The starting design is a nanobody that sits across several helices, a strand and some loops of its target, a GIY-YIG nuclease family protein from Thermomonas.

Target: MPSARHGPAFLYVLRMSGAEDLLKVGLTADPVARWSGFHRRWFEAFDLERSLLVETESRRDAQRLETALHRLLKEHGCPVPLTMRAFAGGATEWYRGASAAARGFVARCGDEGFTVHADARPHVASAMYAQRHMLASVLDQVARNERDGVLTPEEIAAVRDLADAHRAFGAELSALIPADVLELLRLDDQAGGG

Starting nanobody: QVQLVESGGGLVRTGGSLRLSCAASGSSVKILIVKWYRQAPGLQREWIATIGPFGLKYYASSVEGRFTGSRENEETVYLYLNNLEPEDTAVYYCEVFLESDDEYYWGQGTQVTVSS

Backbone model:
Amino acid sequence: MPSARHGPAFLYVLRMSGAEDLLKVGLTADPVARWSGFHRRWFEAFDLERSLLVETESRRDAQRLETALHRLLKEHGCPVPLTMRAFAGGATEWYRGASAAARGFVARCGDEGFTVHADARPHVASAMYAQRHMLASVLDQVARNERDGVLTPEEIAAVRDLADAHRAFGAELSALIPADVLELLRLDDQAGGG
Amino acid sequence: QVQLVESGGGLVRTGGSLRLSCAASGSSVKILIVKWYRQAPGLQREWIATIGPFGLKYYASSVEGRFTGSRENEETVYLYLNNLEPEDTAVYYCEVFLESDDEYYWGQGTQVTVSS
């Protein structure tokens, strides 16, 4: 029977990259899965070093924390940023100028015994590392299909975005796949690494 | 209430093909990510395919070139199984991440049996 997974969850405070203090607040069973749906280049569109997580043992706890945080940040509410208007399900719960208040809330969750992350990057890095061998297989498979000319530009772009996401969290593509595959897919080491 | 139904399994001879379906129903469902798994008798569940947002699709090496995932619409995805071998015999499961719920759901599985 189909069923929801009613286990661990996260409260997240996702900060947009850039100078303006813009936050998206929500809950999810999987921050990486959720954030990957917000933007094809999620790993750089959001400032994950300045993004926050609170781990909870249940979705109910995450909902309680989310509700409390929305109430705390009520005066900071703002419309969805124009750069994000294309995302269904992400149109609400945006806040401007709220980072200090959100960080204080998350610190208090830590005082209450929740596991908290004042920097979301290590969580994402661990998730990406766990999938590194799958990445190698994917890149090899795509290279064969690209040689045969059967991929659309969209399909190629999606795989490059996946590879770039892994690089953003420390993957060494040259250690995973041959240099000719990297060159064919335009993933060889570029100045600045993107 | 979300309902997730896999279908399309069955008995097929070596070299045959099947189309598995994973369909979510409920109010305003949208599948963001689908992962396909299979579990042969006595073995651990094995990941075989992911269909993600923005055109992302990829496969385990054991099925690459033979299996193809596709998104029919926001509620339904398919996995096409081609050139099936007896080693592909397993219960096939979809796991979906729904955008509306920010949560994972498993289907109950559909049996695929490949005879020689």

Residues are numbered sequentially along each chain, with no antibody scheme. Structures and binding outcomes alike are computed predictions, not measurements.

The nanobody's CDR3 runs along the target's N-terminal segment and residues 28 to 34, forming salt bridges with target Arg34 and Arg59. CDR1 meets the helix bearing Ala33 and Gly37, while CDR2 stretches from that helix to target Met134, Val138 and Ala158. Framework Glu64 pairs with target Arg144. Each mutant is made from, and compared with, the incumbent, the best design so far.

## Mutant 1: Pro53

Problem: P53I, in CDR2, is predicted to impair recognition of the target. True?

Solution: True, modelled recognition is impaired. Pro53 rests against target Gly37, whereas isoleucine meets Ala33 and Ser36. Binder Leu56 gains target Val159, but Leu32 and Phe54 both lose Gly37, and Phe54 also loses His39. Proline's compact, rigid ring probably keeps these neighbours seated.

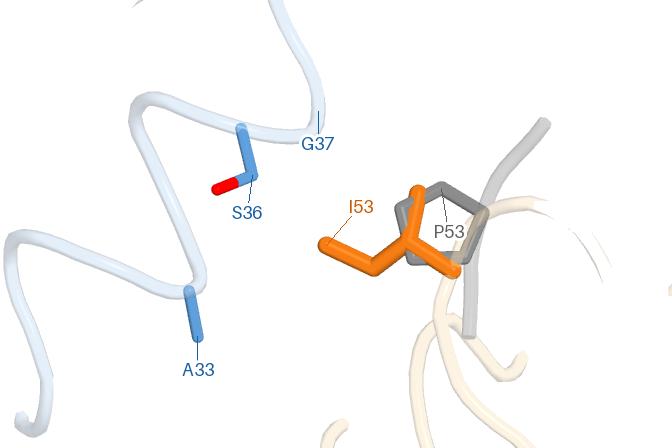
P53I near target Ala33, Ser36 and Gly37, with the old side chain gray, the new one orange and target residues blue. Only one of the repeated predictions is pictured each time, with dashes for its possible hydrogen bonds; the text follows the consensus of the predictions, so the two can differ.

## Mutant 2: Tyr59

Problem: Does Y59H, in CDR2, hurt predicted binding?

Solution: No, predicted binding is essentially unchanged, and the incumbent stays. Tyr59 only grazes target Gln141. His59 makes a backbone hydrogen bond to it, and binder Asp102 gains one to target Arg59. Neither bond requires a histidine ring, and this side chain seems to contribute little.

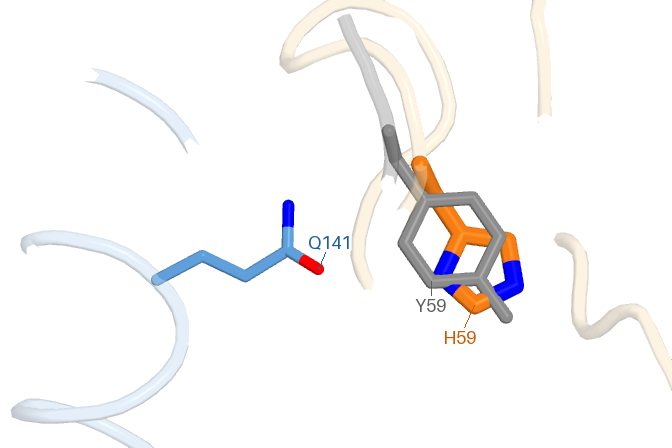
Y59H beside target Gln141.

## Mutant 3: Asp102

Problem: Comment on whether D102L, in CDR3, favours or disfavours binding in the model.

Solution: It strongly disfavours predicted binding. Asp102 lies against target Thr28 and Arg34, bonds backbone to backbone with Ala29, and forms a salt bridge with Arg34. The mutant cannot be placed reliably, so its contacts are unknown. A bulkier side chain unable to hydrogen-bond plausibly fits this polar spot badly.

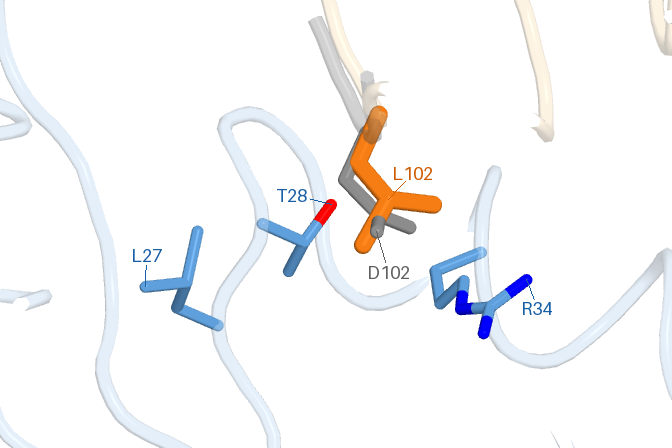
D102L with target Leu27, Thr28 and Arg34.

## Mutant 4: Tyr58

Problem: Determine whether the CDR2 mutant Y58Q retains, exceeds or falls short of the incumbent's predicted binding.

Solution: It is predicted to fall far short. Tyr58 covers target Met134 and Val138, but glutamine keeps only Val138. Binder Leu56 also shifts from target Ala158 to Val138. A broad aromatic ring likely suits this hydrophobic helical patch better than a slim, polar amide.

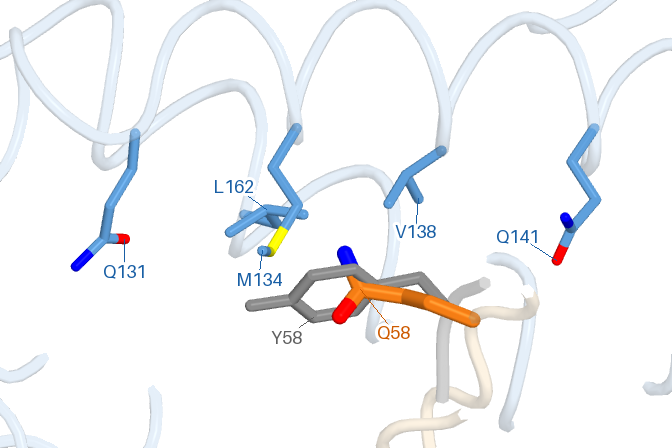
Y58Q with target Met134, Val138 and their neighbours.

## Mutant 5: Ile33

Problem: I33F, in CDR1, would weaken modelled recognition. True?

Solution: Not true; recognition is predicted to improve, and this mutant becomes the incumbent. Both side chains touch target Ala33, so no new partner explains the gain. The larger ring may simply fill the space beside the small alanine more completely.

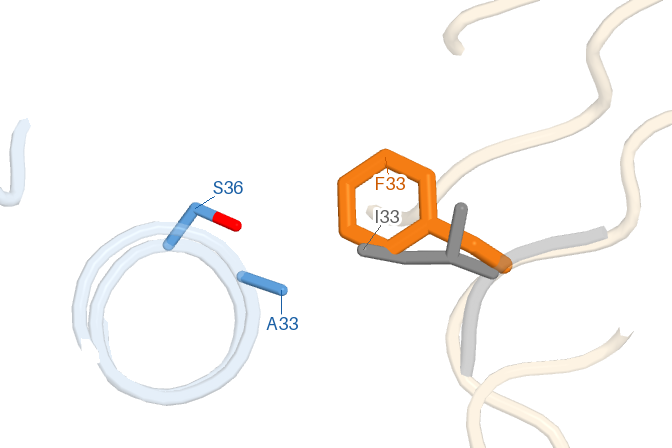
I33F near target Ala33 and Ser36.

## Mutant 6: Glu103

Problem: Is E103G, in CDR3, expected to hurt binding?

Solution: Yes, it hurts predicted binding. Glu103 forms a salt bridge with target Arg59, while glycine barely reaches Ala29 and Arg59. The likely cost is having no side chain to engage the arginine, perhaps compounded by a floppier loop.

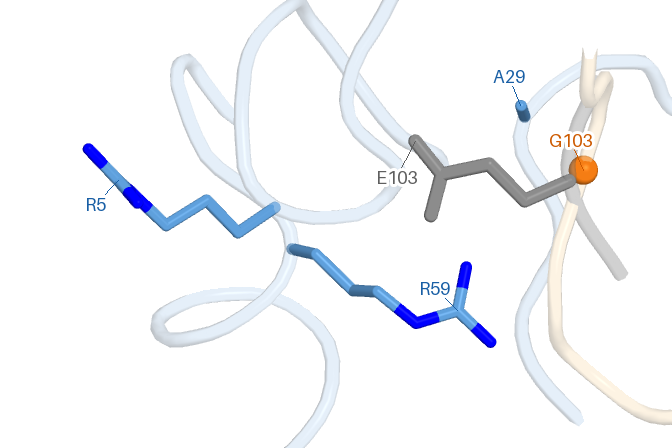
E103G with target Arg5, Ala29 and Arg59.

## Mutant 7: Tyr104

Problem: Comment on whether the model favours or disfavours Y104T, in CDR3.

Solution: It heavily disfavours this mutation, and the incumbent stands. Tyr104 leans on target Arg5 and Asp30, hydrogen-bonds to Asp30 and pairs its backbone with that of Arg5. The mutant has no dependable placement. Threonine keeps a hydroxyl but presumably lacks the reach and flat surface needed to bridge both residues.

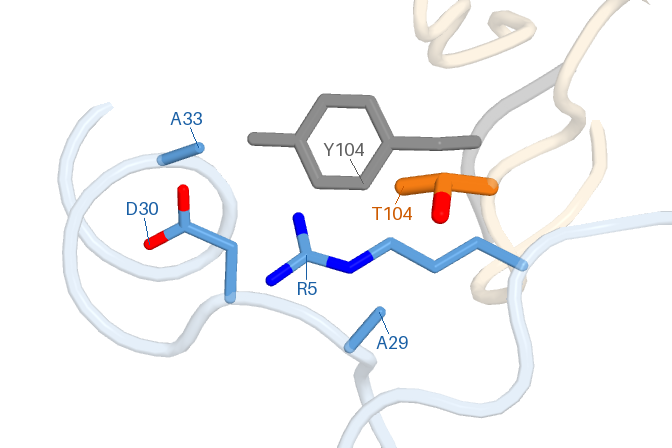
Y104T with target Arg5, Ala29, Asp30 and Ala33.

## Mutant 8: Asp102

Problem: Determine whether the CDR3 mutant D102S matches, exceeds or falls short of the incumbent in computed binding.

Solution: It exceeds it in the prediction and becomes the incumbent, carrying I33F+D102S. Serine keeps the contact with target Thr28 and the backbone bond to Ala29, gives up Leu27, and replaces the Arg34 salt bridge with a hydrogen bond. Elsewhere, binder Lys57 gains a salt bridge with target Glu155, while Glu99 lies less snugly against Arg34. Taken with D102L, this suggests that small size and polarity matter more here than charge.

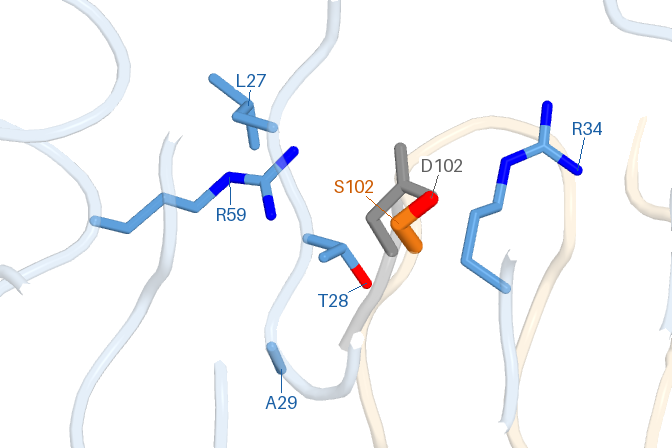
D102S with target Leu27, Thr28, Ala29, Arg34 and Arg59.

## Mutant 9: Ser28

Problem: S28N, in CDR1, is expected to impair recognition. True?

Solution: Not true; predicted recognition stays steady, and the mutation is not kept. Neither serine nor asparagine makes a lasting contact with the target, so this polar swap probably has little to disturb.

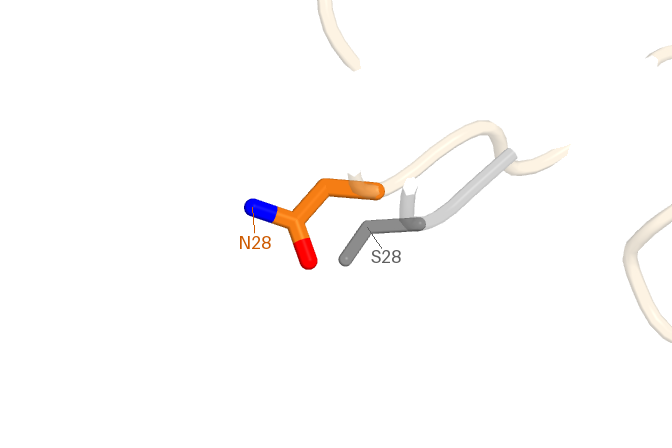
S28N, with no target residue close enough to be drawn.

## Mutant 10: Phe97

Problem: Does F97Y, in CDR3, hurt modelled binding?

Solution: Yes, predicted binding suffers badly. Phe97 nestles against target Ala33 and Arg34. Tyrosine keeps both and adds a hydrogen bond to Thr28, while binder Tyr105 picks up target Ser3. These contacts do not explain the loss. Perhaps the site is too tight for an extra hydroxyl, or burying it costs more than its bond returns.

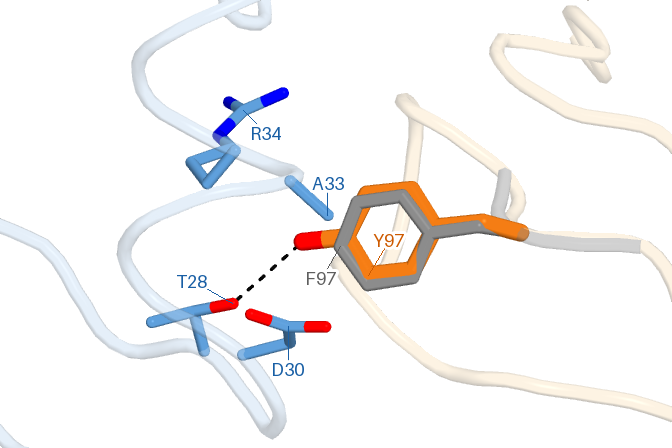
F97Y with target Thr28, Asp30, Ala33 and Arg34.

## Mutant 11: Glu95

Problem: Comment on whether E95Y, in CDR3, favours or disfavours computed binding.

Solution: It markedly disfavours predicted binding. In the incumbent, Glu95 forms a salt bridge with target Arg5, which tyrosine merely brushes. Binder Glu99 gains contact with target Gly89, including a hydrogen bond to its backbone, but this apparently cannot replace a charge pair holding the target's N-terminal segment.

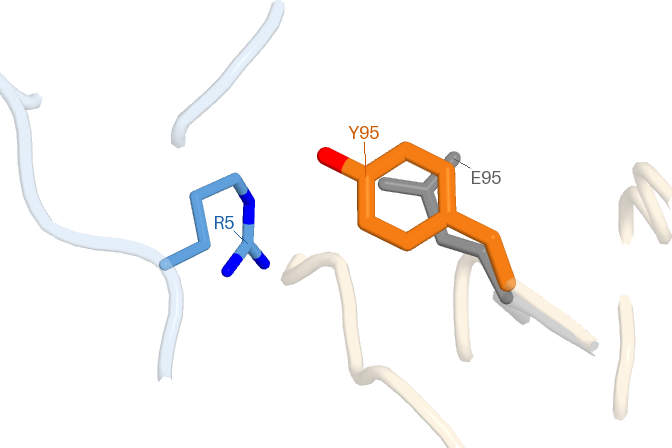
E95Y beside target Arg5.

## Mutant 12: Gly55

Problem: Determine whether the CDR2 mutant G55V keeps, exceeds or falls short of the incumbent's expected binding.

Solution: It falls far short in the model. Gly55 skims target Glu154, Glu155 and Ala158, whereas valine presses on both glutamates. A branched hydrophobic group may crowd these charged residues, or strain a turn that relies on glycine's flexibility.

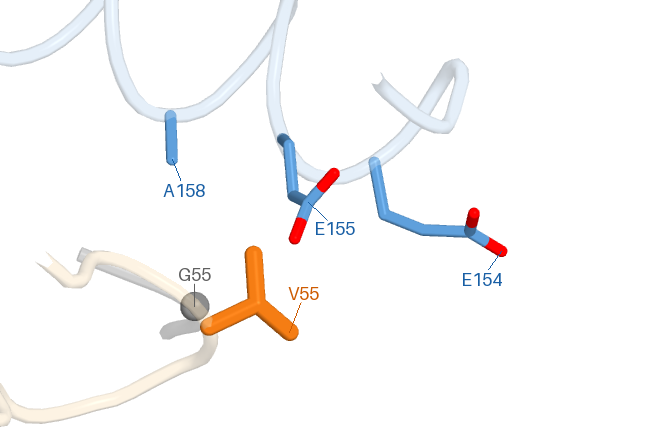
G55V facing target Glu154, Glu155 and Ala158.

## Mutant 13: Glu103

Problem: E103Y, in CDR3, would impair predicted recognition. True?

Solution: Not true; modelled recognition holds steady, and the incumbent stays. Tyrosine gives up the salt bridge with target Arg59 but lies against Arg5, Ala29 and Arg59, while binder Asp101 takes over the charge pairing. Unlike glycine, the ring seems to offer enough surface to compensate, with that help.

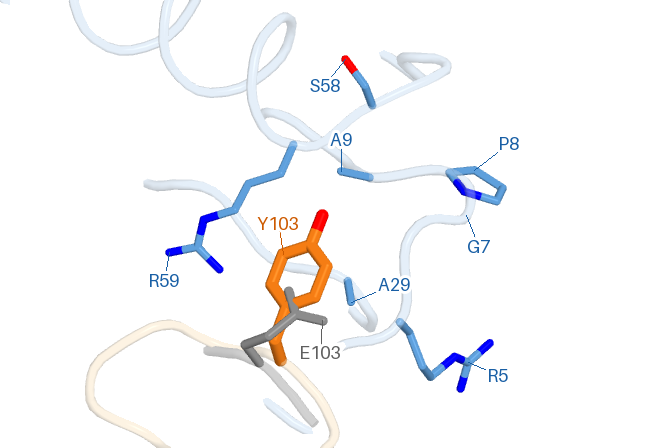
E103Y with target Arg5, Ala29, Arg59 and nearby residues.

## Mutant 14: Phe97

Problem: Is F97W, in CDR3, predicted to hurt binding?

Solution: Yes, the predicted harm is severe. Phenylalanine fits against target Ala33 and Arg34, but the tryptophan mutant finds no convincing binding position. Both larger aromatics fare poorly, suggesting a space with little room beyond a phenyl ring.

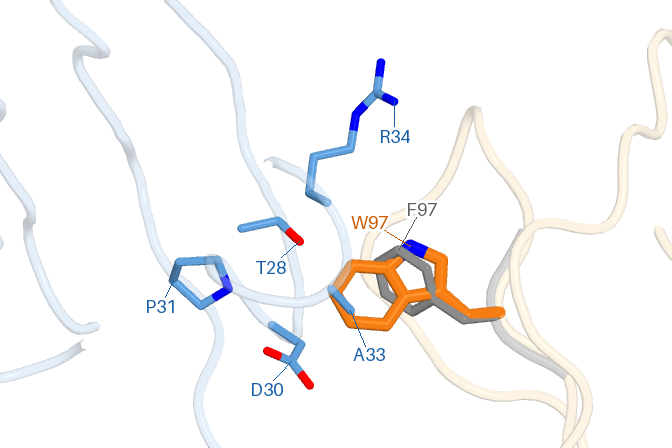
F97W laid onto the incumbent's pose, near target Thr28, Asp30, Ala33 and Arg34.

## Mutant 15: Phe54

Problem: Comment on whether F54L, in CDR2, is expected to favour or disfavour binding.

Solution: It greatly disfavours predicted binding. Phe54 touches target Gly37, His39, Arg40 and Phe87, and makes a backbone hydrogen bond to Arg40. Leucine abandons all of these for Ala158, and binder Lys57 loses its salt bridge with target Glu155. Binder Leu56 and Gln108 gain contacts with target Val159 and Met1, respectively, but these appear not to compensate. The pocket seems to need a flat ring as well as hydrophobicity.

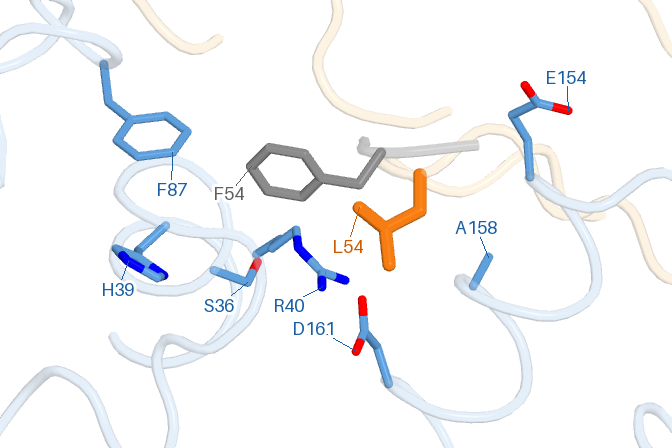
F54L with target His39, Arg40, Phe87, Ala158 and their neighbours.

## Mutant 16: Glu99

Problem: Determine whether the CDR3 mutant E99Y retains, exceeds or falls short of the incumbent's modelled binding.

Solution: It is predicted to fall far short. Glu99 forms a salt bridge with target Arg34. Tyrosine instead makes a backbone hydrogen bond to Arg34, rests against Phe38 and Gly89, and bonds to the backbone of Gly90. The lost charge probably outweighs these gains, especially as Ser102 leaves Glu99 as the only acid paired with Arg34.

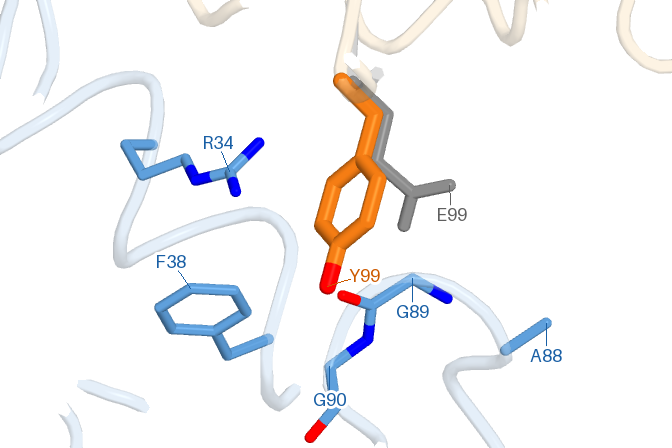
E99Y with target Arg34, Phe38, Gly89 and Gly90.

## What the target wants

The best design overall carries I33F+D102S. Its predicted binding is far better than the starting nanobody's, and its interface is modelled with confidence.

Final nanobody: QVQLVESGGGLVRTGGSLRLSCAASGSSVKILFVKWYRQAPGLQREWIATIGPFGLKYYASSVEGRFTGSRENEETVYLYLNNLEPEDTAVYYCEVFLESDSEYYWGQGTQVTVSS

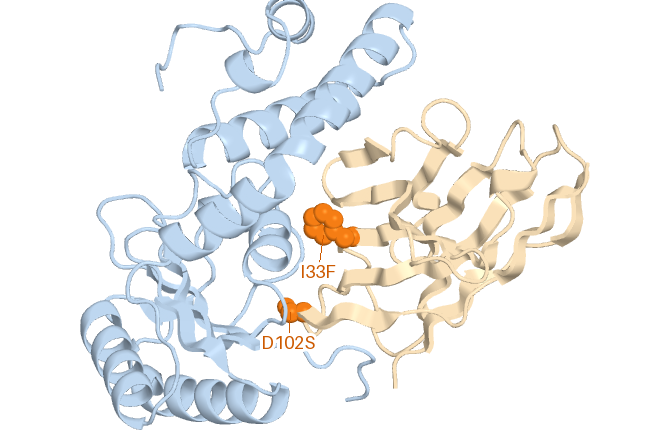
The whole final complex, with the target pale blue, the binder pale orange and the side chains changed by I33F+D102S as orange spheres.

The predictions favour aromatic side chains at five binder positions: Phe33 against target Ala33, Phe97 against Ala33 and Arg34, Phe54 among Gly37, His39, Arg40 and Phe87, Tyr58 over Met134 and Val138, and Tyr104 across Arg5 and Asp30. They also favour acids at binder positions 95 and 99, paired with target Arg5 and Arg34.

Binder position 102 does best with a small, polar serine, while 103 accepts either glutamate or tyrosine beside target Arg59. CDR2 prefers to keep Pro53 and Gly55, and positions 28 and 59 tolerate the swaps tried.

The changes to avoid, by these predictions, are enlarging Phe97, stripping the rings from 54, 58 or 104, trading the acids at 95 or 99 for tyrosine, putting hydrophobic bulk at 55 or 102, and removing the side chain at 103. On this target, added contacts alone are a poor guide to predicted binding.